# Redesigning a minibinder against a Corynebacterium DUF2199 protein

An exposed strand edge poses an awkward chemical problem: its backbone groups need hydrogen-bond partners, while the neighboring side chains mix greasy surface with charges that are costly to take out of water. This site, on a DUF2199 domain-containing protein from Corynebacterium, presented such an edge, flanked by loops and helices. All structures and outcomes here were inferred from computational predictions, and none was measured.

Target sequence: MKPVHYFCPDCDHPHVGIPAIARIYPDIIAEKIHRALPWRLQVGDDVCRVLYPQPRRSFIRANLDIPVIGETEPLQYGLWVELSEQDFTRYQRYERENIPLVLEGRLANEAPEFPGTFDIPVRLVTRPFPLRPLIHPVEDDNDLWRAYDDGLEDWEAQMRLELSVSVIGAKAA

Starting binder, 63 residues: QRPFNHNIDVDEDAKVEIDDVIFDIDPDKDEEIEKDGITAVQKDKILTLTDEDGNKINILFLD

Backbone model:
């Protein structure tokens, strides 16, 4: 893939490179954060939670790597995955104990330009701190799976990358 | 940054419980409270909690 010009949310200067296609929040939190509702939200770079209203919902930031045919580096997506409260507790212990985990979850974003991917089941595989977990799609009857399993052609990966750093895509970083 | 690995409960009235330690937060007032090794800084409807190891979270109070 060719490097692109982009801005990151936390800095005031332009960058040249191949950024991840990322979401700042799980979709439910992105929808609610601007509303006048009595919600209590935990927000951060790696963990988001709905603390109120009950029941609690817990989300972790993870990477979905899409192979690019003829390239050594994947097209990276930075997305959120919802865990059960039981599995979120297991995830917290993984951080303390550095024990690798395989967790089941549900995608908490619609992956950009992969319609219908919100709330699909995924498998998470943890990596040693400070690396984020890896997302593995599990259902094989959709375009996200086909991209994940077969890889993308370079021209399609480039188009997706360039769209993501436009004004519409930049908010996702 | 490592996760903020404490048990957290928050109610509609901004009563925040961290592992059994209760912070009564007024989202409309800027304040700083330190209690039992947790520092709580409330500003602009955002509560920042910092533990003894320097791990942080932000809690947003929407209304």

In the starting model, the binder's seventh strand and C-terminal tail ran along the target from Val43 to Leu37. Its first strand and adjoining loop met the target's Arg40, Leu51, Tyr52 and Arg56, while its N-terminal loop reached the helix bearing Glu95. Each trial made one or two swaps in the best binder so far, called the parent.

## Trial 1

Isoleucine in place of Pro3, in the N-terminal loop, was predicted to bind worse. Proline had rested against the target's Glu95, and isoleucine added Val47, Tyr91 and Gln92. The extra contacts did not explain the decline, though losing proline's rigidity or adding bulk may have carried a cost.

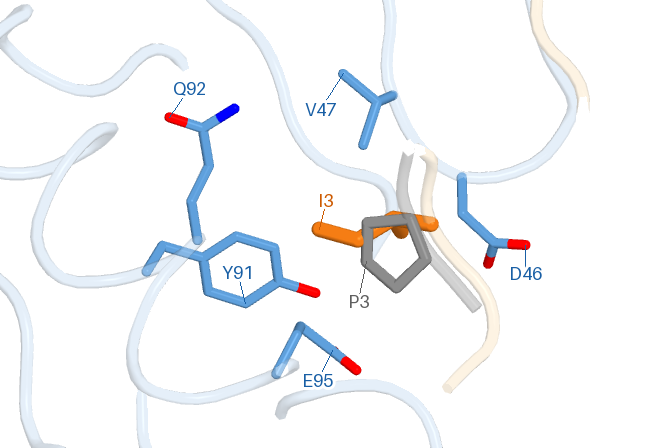
Isoleucine (orange) in place of Pro3 (gray), with the target's Asp46, Val47, Tyr91, Gln92 and Glu95 in blue. Dashes in these pictures mark polar contacts in a single prediction; a bond that most other predictions lack is treated as absent in the text.

## Trial 2

With alanine in place of Leu60, in the seventh strand, predicted binding was sharply reduced. The backbone still paired with the target's Leu41, but leucine's contacts with Ile33 and Val43 disappeared. A methyl group was presumably too small to cover that hydrophobic patch.

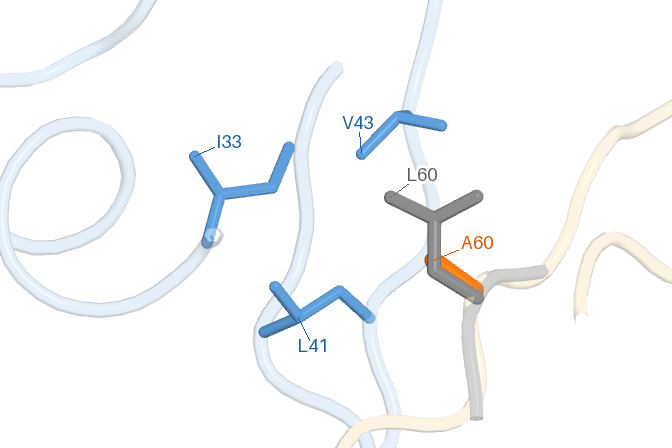
Alanine in place of Leu60, beside the target's Ile33, Leu41 and Val43.

## Trial 3

Aspartate in place of Phe61, on the same strand, ranked far lower. Phenylalanine had lain against the target's Arg40, whereas the variant could not be placed reliably. An acid might seem a natural partner for arginine, but a broad nonpolar side chain probably suited this spot better.

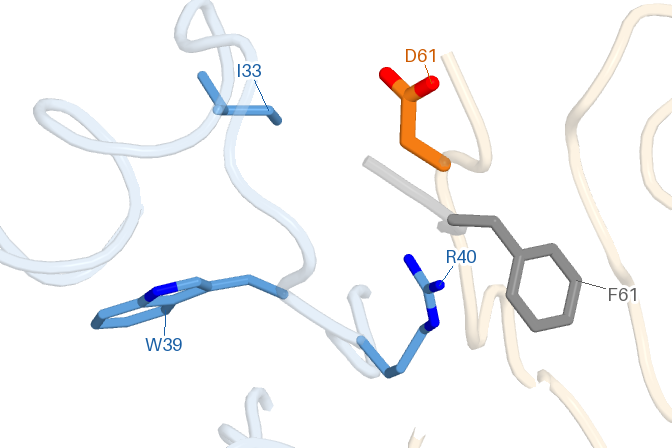
Aspartate in place of Phe61, laid onto the parent's pose near the target's Ile33, Trp39 and Arg40.

## Trial 4

Methionine in place of Asp63, the last residue, underperformed badly in silico. The backbone hydrogen bond to the target's Leu37 survived, but binder Leu62 lost Ile33 and binder Ile8 lost its bond to Arg56. Removing an acid near this arginine-bearing stretch may have mattered, although the local contacts showed no clear cause.

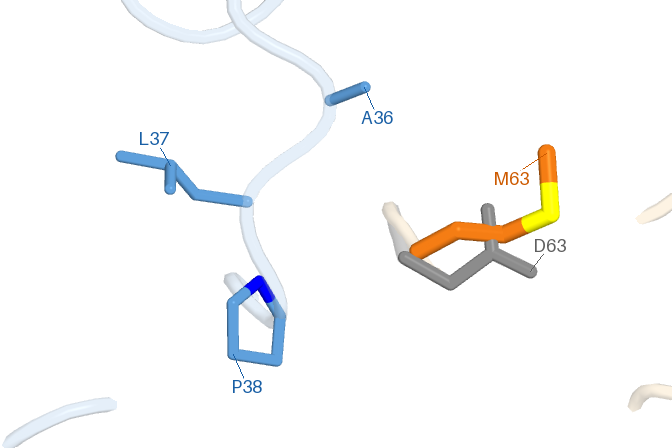
Methionine in place of Asp63, by the target's Ala36, Leu37 and Pro38.

## Trial 5

Phenylalanine in place of Asn58, in the seventh strand, was predicted to be damaging. Both residues paired with the target's Val43 through the backbone, and the ring found no partner. Binder Ile59 moved from Leu51 to Gln42 and binder Ile8 lost its bond to Arg56, suggesting that the bulk disturbed the fit.

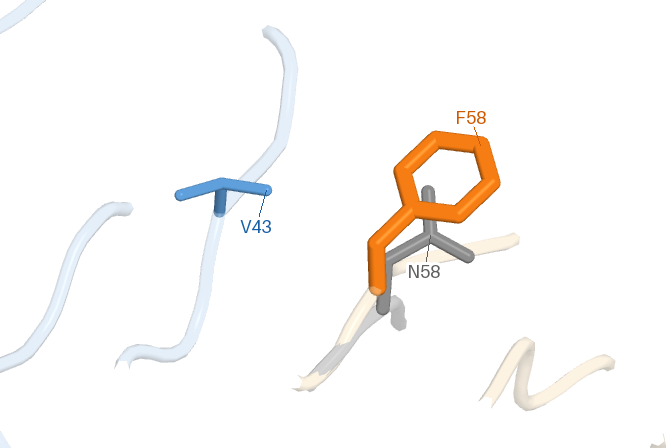
Phenylalanine in place of Asn58, opposite the target's Val43.

## Trial 6

Aspartate in place of Asn7, in the N-terminal loop, together with isoleucine in place of Leu60, improved predicted binding. Asparagine had lacked a consistent partner, while aspartate formed a salt bridge with the target's Arg56. Ile60 kept the Leu41 backbone bond and the Val43 contact but let go of Ile33, and binder Ile8 gained Leu51.

Both the added charge and isoleucine's preference for strands were plausible contributors, but neither was isolated. This variant became the parent.

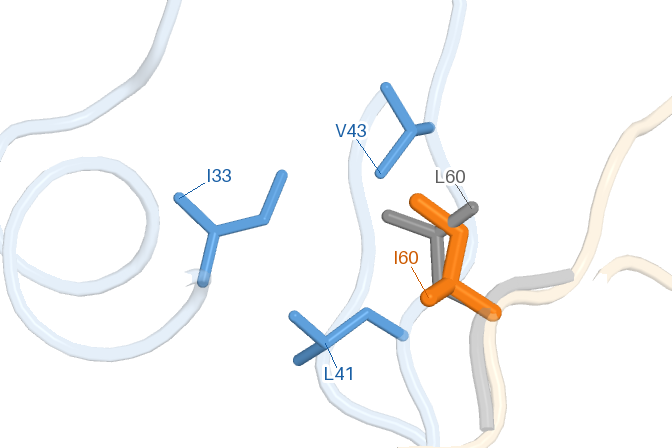
Isoleucine in place of Leu60, with the target's Ile33, Leu41 and Val43.

## Trial 7

Tyrosine in place of Phe4 and methionine in place of Glu12, both in loops, ranked far below the new parent. Glu12 had touched the target's Pro38 and hydrogen-bonded to Tyr52 and, through a backbone bond, Arg40. The binder shifted, leaving Met12 grazing the target's Ile24 and Lys171. Position 4, formerly just brushing Gln92, now met the target's Cys8 and Asp10. Either swap could have driven the move.

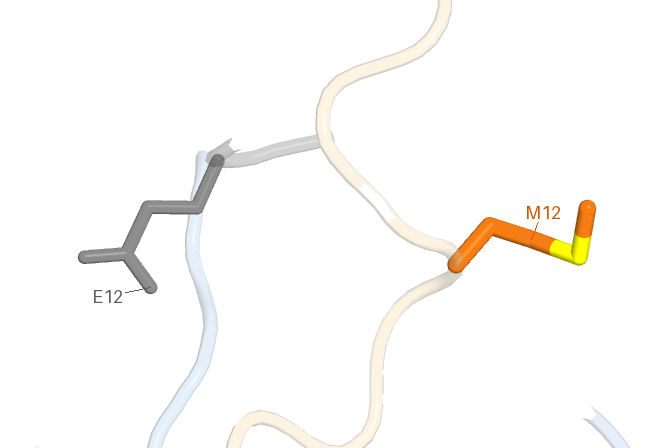
Methionine in place of Glu12, with the parent laid onto the new pose and no target residue near enough to draw.

## Trial 8

Glutamate in place of Leu62, in the tail, was predicted to bind much worse. Leucine had nestled among the target's Ile33, Trp39 and Leu41, with backbone bonds to Trp39 and Arg40. No dependable arrangement emerged for the variant, probably because a carboxylate was hard to bury among those nonpolar groups.

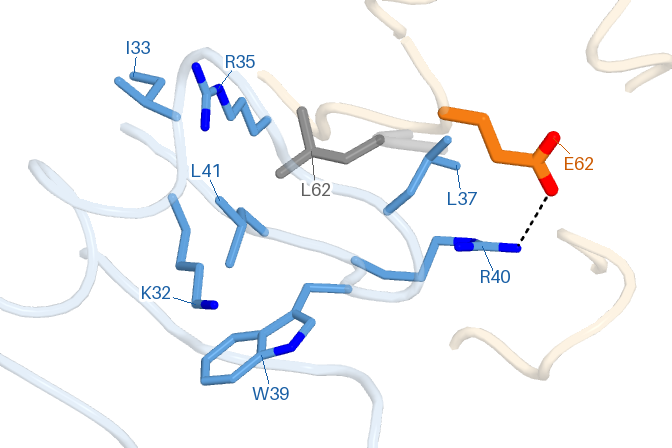
Glutamate in place of Leu62, with target residues including Ile33, Trp39, Arg40 and Leu41.

## Trial 9

Leucine in place of Ile60 and alanine in place of Phe61, neighbors in the seventh strand, greatly reduced predicted binding. Leucine recovered the target's Ile33 and alanine still touched Arg40, but binder Glu12 lost its bonds to Arg40 and Tyr52. Since leucine had served in the starting design, the missing ring was the likelier culprit, though the pairing left that unproven.

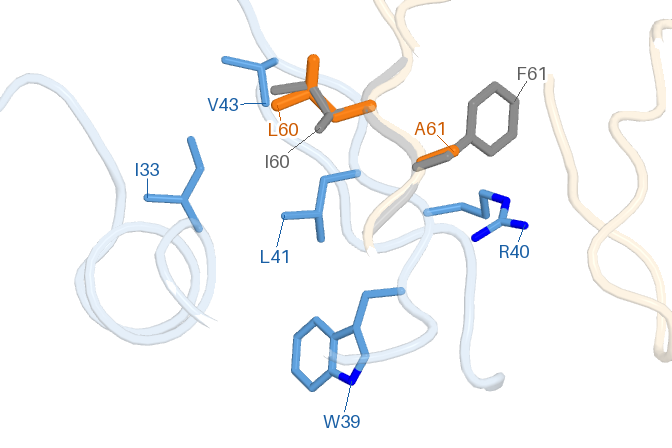
Leucine in place of Ile60 and alanine in place of Phe61, near the target's Ile33, Trp39, Arg40, Leu41 and Val43.

## Trial 10

Lysine in place of Asn5, in the N-terminal loop, underperformed in silico. Asparagine had hydrogen-bonded to the backbone of the target's Gln92 and leaned on Gln92 and Arg96. Lysine held no lasting contact, perhaps being too long for that bond and repelled by the arginine.

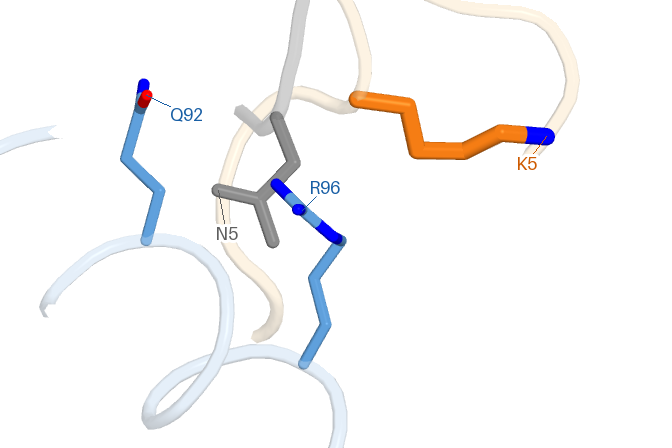
Lysine in place of Asn5, beside the target's Gln92 and Arg96.

## Trial 11

Glutamate in place of Asp7 and glutamine in place of Glu12, in the loops flanking the first strand, ranked much lower. The parent had used these positions to engage the target's Arg56, Pro38, Arg40 and Tyr52, but the variant's placement was uncertain. One swap lengthened an acid and the other neutralized one, and this trial could not separate their effects.

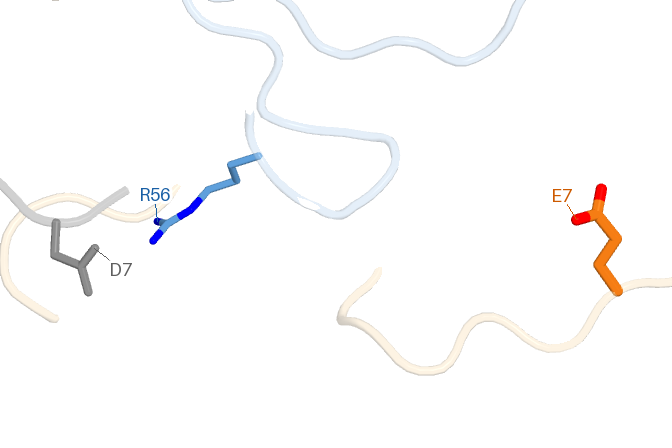
Glutamate in place of Asp7, laid onto the parent's pose by the target's Arg56.

## Trial 12

Glutamine in place of Glu12, now alone, was predicted to be severely damaging. The binder adopted another pose, with Gln12 far from its old partners and only skimming the target's Ile168 and Lys171. Because glutamine nearly matches glutamate in shape, the carboxylate itself seemed important near Arg40 and Tyr52. Its loss could also have accounted for trials 7 and 11, leaving Tyr4 and Glu7 unjudged.

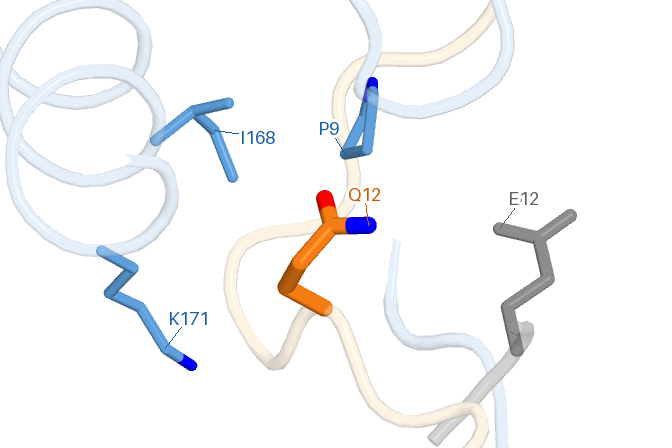
Glutamine in place of Glu12, with the parent laid onto the new pose near the target's Pro9, Ile168 and Lys171.

## Trial 13

With leucine in place of Ile8, in the first strand, predicted binding fell steeply. Leucine retained the contact with the target's Leu51 and the backbone bond to Arg56, but neighboring Asp7 lost its salt bridge. Isoleucine's branching close to the backbone may have held this segment in the shape that bridge required.

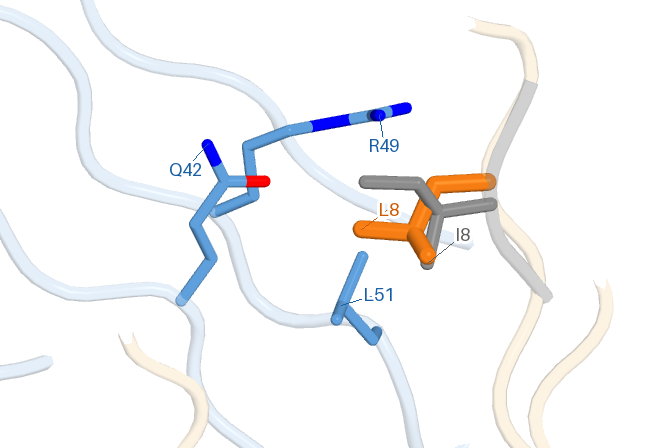
Leucine in place of Ile8, near the target's Gln42, Arg49 and Leu51.

## Trial 14

Arginine in place of Pro3 and phenylalanine in place of Ile60 were together predicted to bind worse. Where proline had touched only the target's Glu95, arginine formed salt bridges with Asp46 and Glu95, met Phe129 and bonded to the Pro130 backbone. Phe60 reached Ile33 as well as Val43. However, binder Ile8 and Ile59 both lost Leu51, which may have outweighed those gains. Neither swap could be blamed individually.

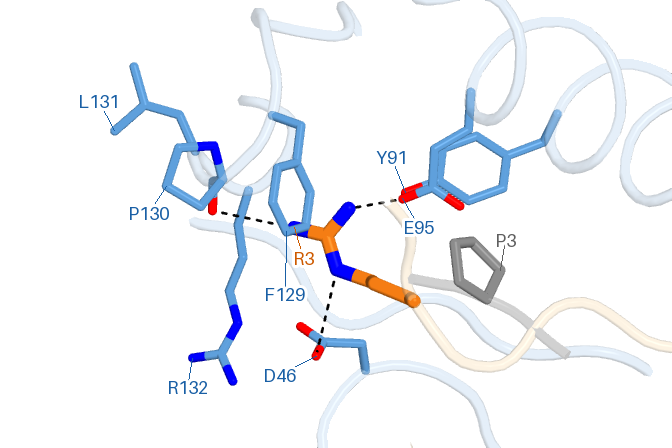
Arginine in place of Pro3, with target residues including Asp46, Glu95, Phe129 and Pro130.

## Trial 15

Threonine in place of Ile57, in the seventh strand, outperformed the parent in silico. It kept isoleucine's contact with the target's Gln42 and added a hydrogen bond to it. Threonine retains the branching that strands favor, and its hydroxyl probably suited this polar neighbor better.

Elsewhere, binder Ile59 gained Gln42 and Arg2 formed a salt bridge with Glu95, while Asn5 lost Arg96 and Ile8 lost Leu51. Thr57 was carried forward with Asp7 and Ile60.

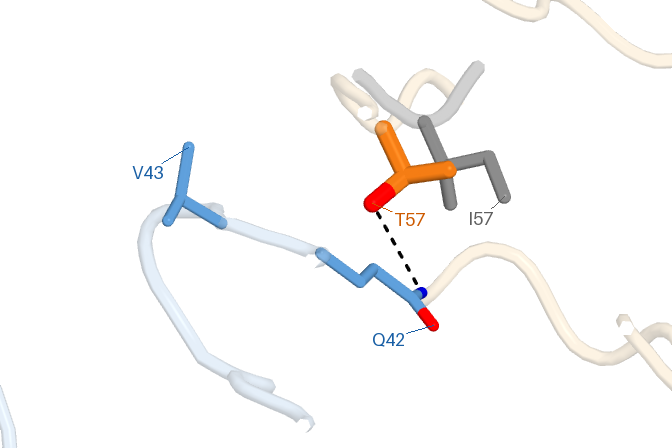
Threonine in place of Ile57, beside the target's Gln42 and Val43.

## Trial 16

Glutamate in place of Asp9, in the first strand, ranked far lower than this parent. Aspartate had formed a salt bridge with the target's Arg56. In the variant's altered pose, glutamate instead lay against Arg40 and hydrogen-bonded to Tyr52. With charge unchanged, side-chain length appeared to be what mattered.

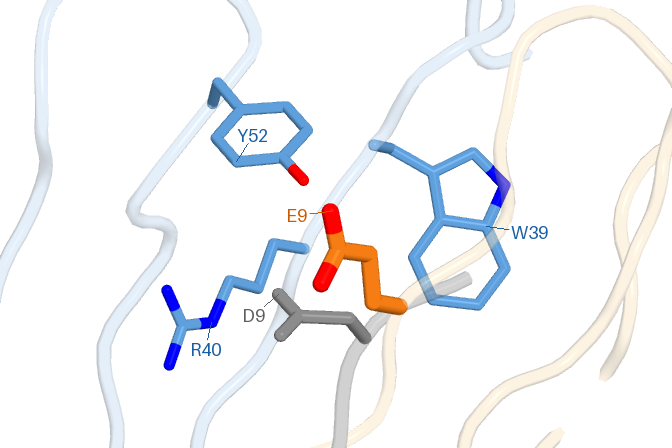
Glutamate in place of Asp9, with the parent laid onto the new pose near the target's Trp39, Arg40 and Tyr52.

## Trial 17

Phenylalanine in place of Ile59, in the seventh strand, was predicted to be highly damaging. The ring kept the target's Gln42 and Leu51 and added Arg40 and Leu41, but binder Asp7 lost its bridge to Arg56. Binder Ile8 also picked up Gln42 and Leu51, hinting that the larger residue rearranged the adjacent packing.

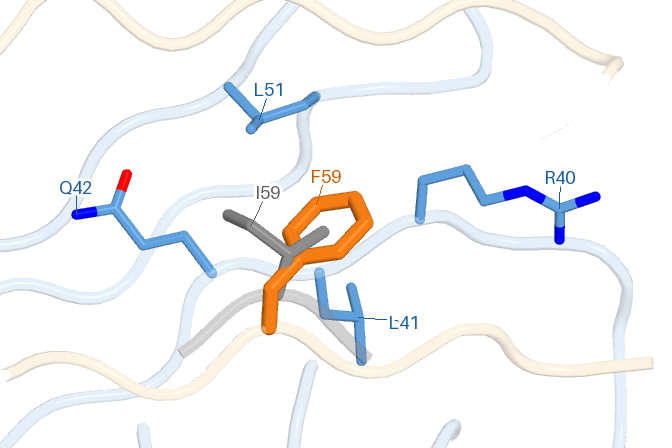
Phenylalanine in place of Ile59, among the target's Arg40, Leu41, Gln42 and Leu51.

## Trial 18

Asparagine in place of Pro3 left predicted binding essentially unchanged. It touched the target's Val47 and Glu95, just as proline did in this parent. Proline's rigidity therefore seemed dispensable, and compactness may have counted for more. The parent kept its proline.

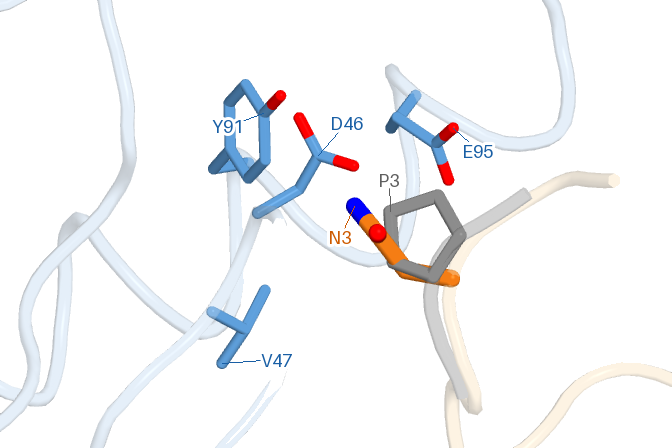
Asparagine in place of Pro3, near the target's Asp46, Val47, Tyr91 and Glu95.

## Trial 19

Valine in place of Arg2 and aspartate in place of Asn5, both in the N-terminal loop, underperformed by a wide margin in silico. Valine kept the target's Phe129 but lost arginine's salt bridge and backbone bond to Glu95. Aspartate traded asparagine's Gln92 contact and Glu95 hydrogen bond for a salt bridge with Arg96. Both swaps thus gave up Glu95, a plausible shared cause.

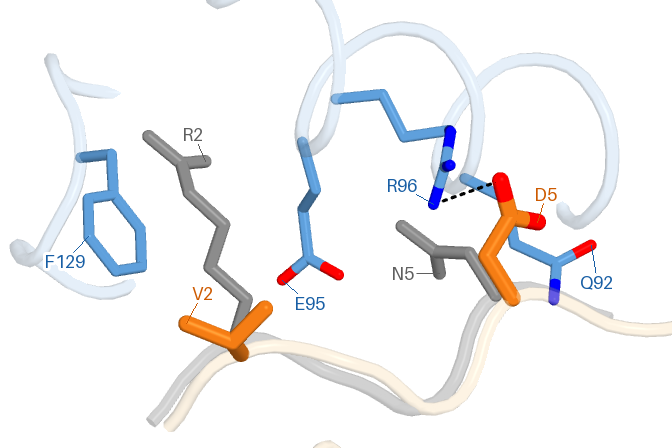
Valine in place of Arg2 and aspartate in place of Asn5, with the target's Gln92, Glu95, Arg96 and Phe129.

## The resulting design and what the target wants

The best design came from trial 15 and carried Asp7, Thr57 and Ile60. It ranked far higher than the start, with a confidently predicted interface in which Ile60 again touched the target's Ile33 and Asp63 formed a salt bridge with Arg40.

Final binder: QRPFNHDIDVDEDAKVEIDDVIFDIDPDKDEEIEKDGITAVQKDKILTLTDEDGNKTNIIFLD

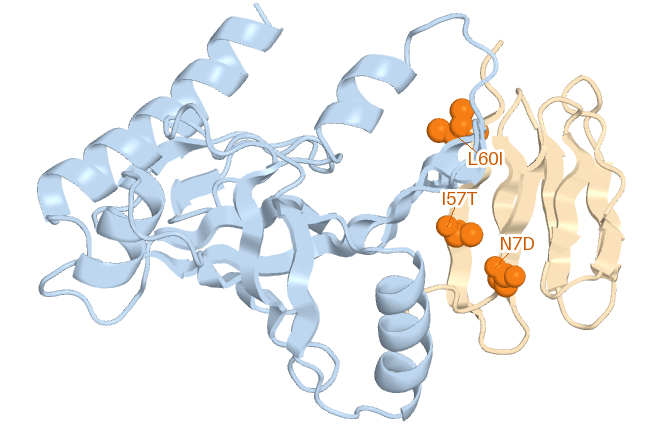
The final complex, with the target pale blue, the binder pale orange and the changed side chains as orange spheres.

The predictions favored a binder whose backbone paired with the target at positions 58, 60, 62 and 63, supported by well-fitted side chains. These were isoleucine at 59 against Leu51, a medium-sized aliphatic residue at 60 and leucine at 62 over the patch around Ile33, and phenylalanine at 61 against Arg40. At the ends of this stretch, threonine at 57 suited Gln42 and aspartate was preferred at 63.

Along the first strand, the models favored aspartates at 7 and 9 facing the target's Arg56, isoleucine between them, and glutamate at 12 by Arg40 and Tyr52. In the N-terminal loop, they preferred keeping Arg2 and Asn5 toward Glu95, with a compact residue at 3.

The changes to avoid, on these predictions, were shrinking position 60, charging 61 or 62, placing rings at 58 or 59, and putting lysine at 5. Even conservative swaps at 8, 9 and 12 fared badly, and additional contacts alone were a poor guide to a better design.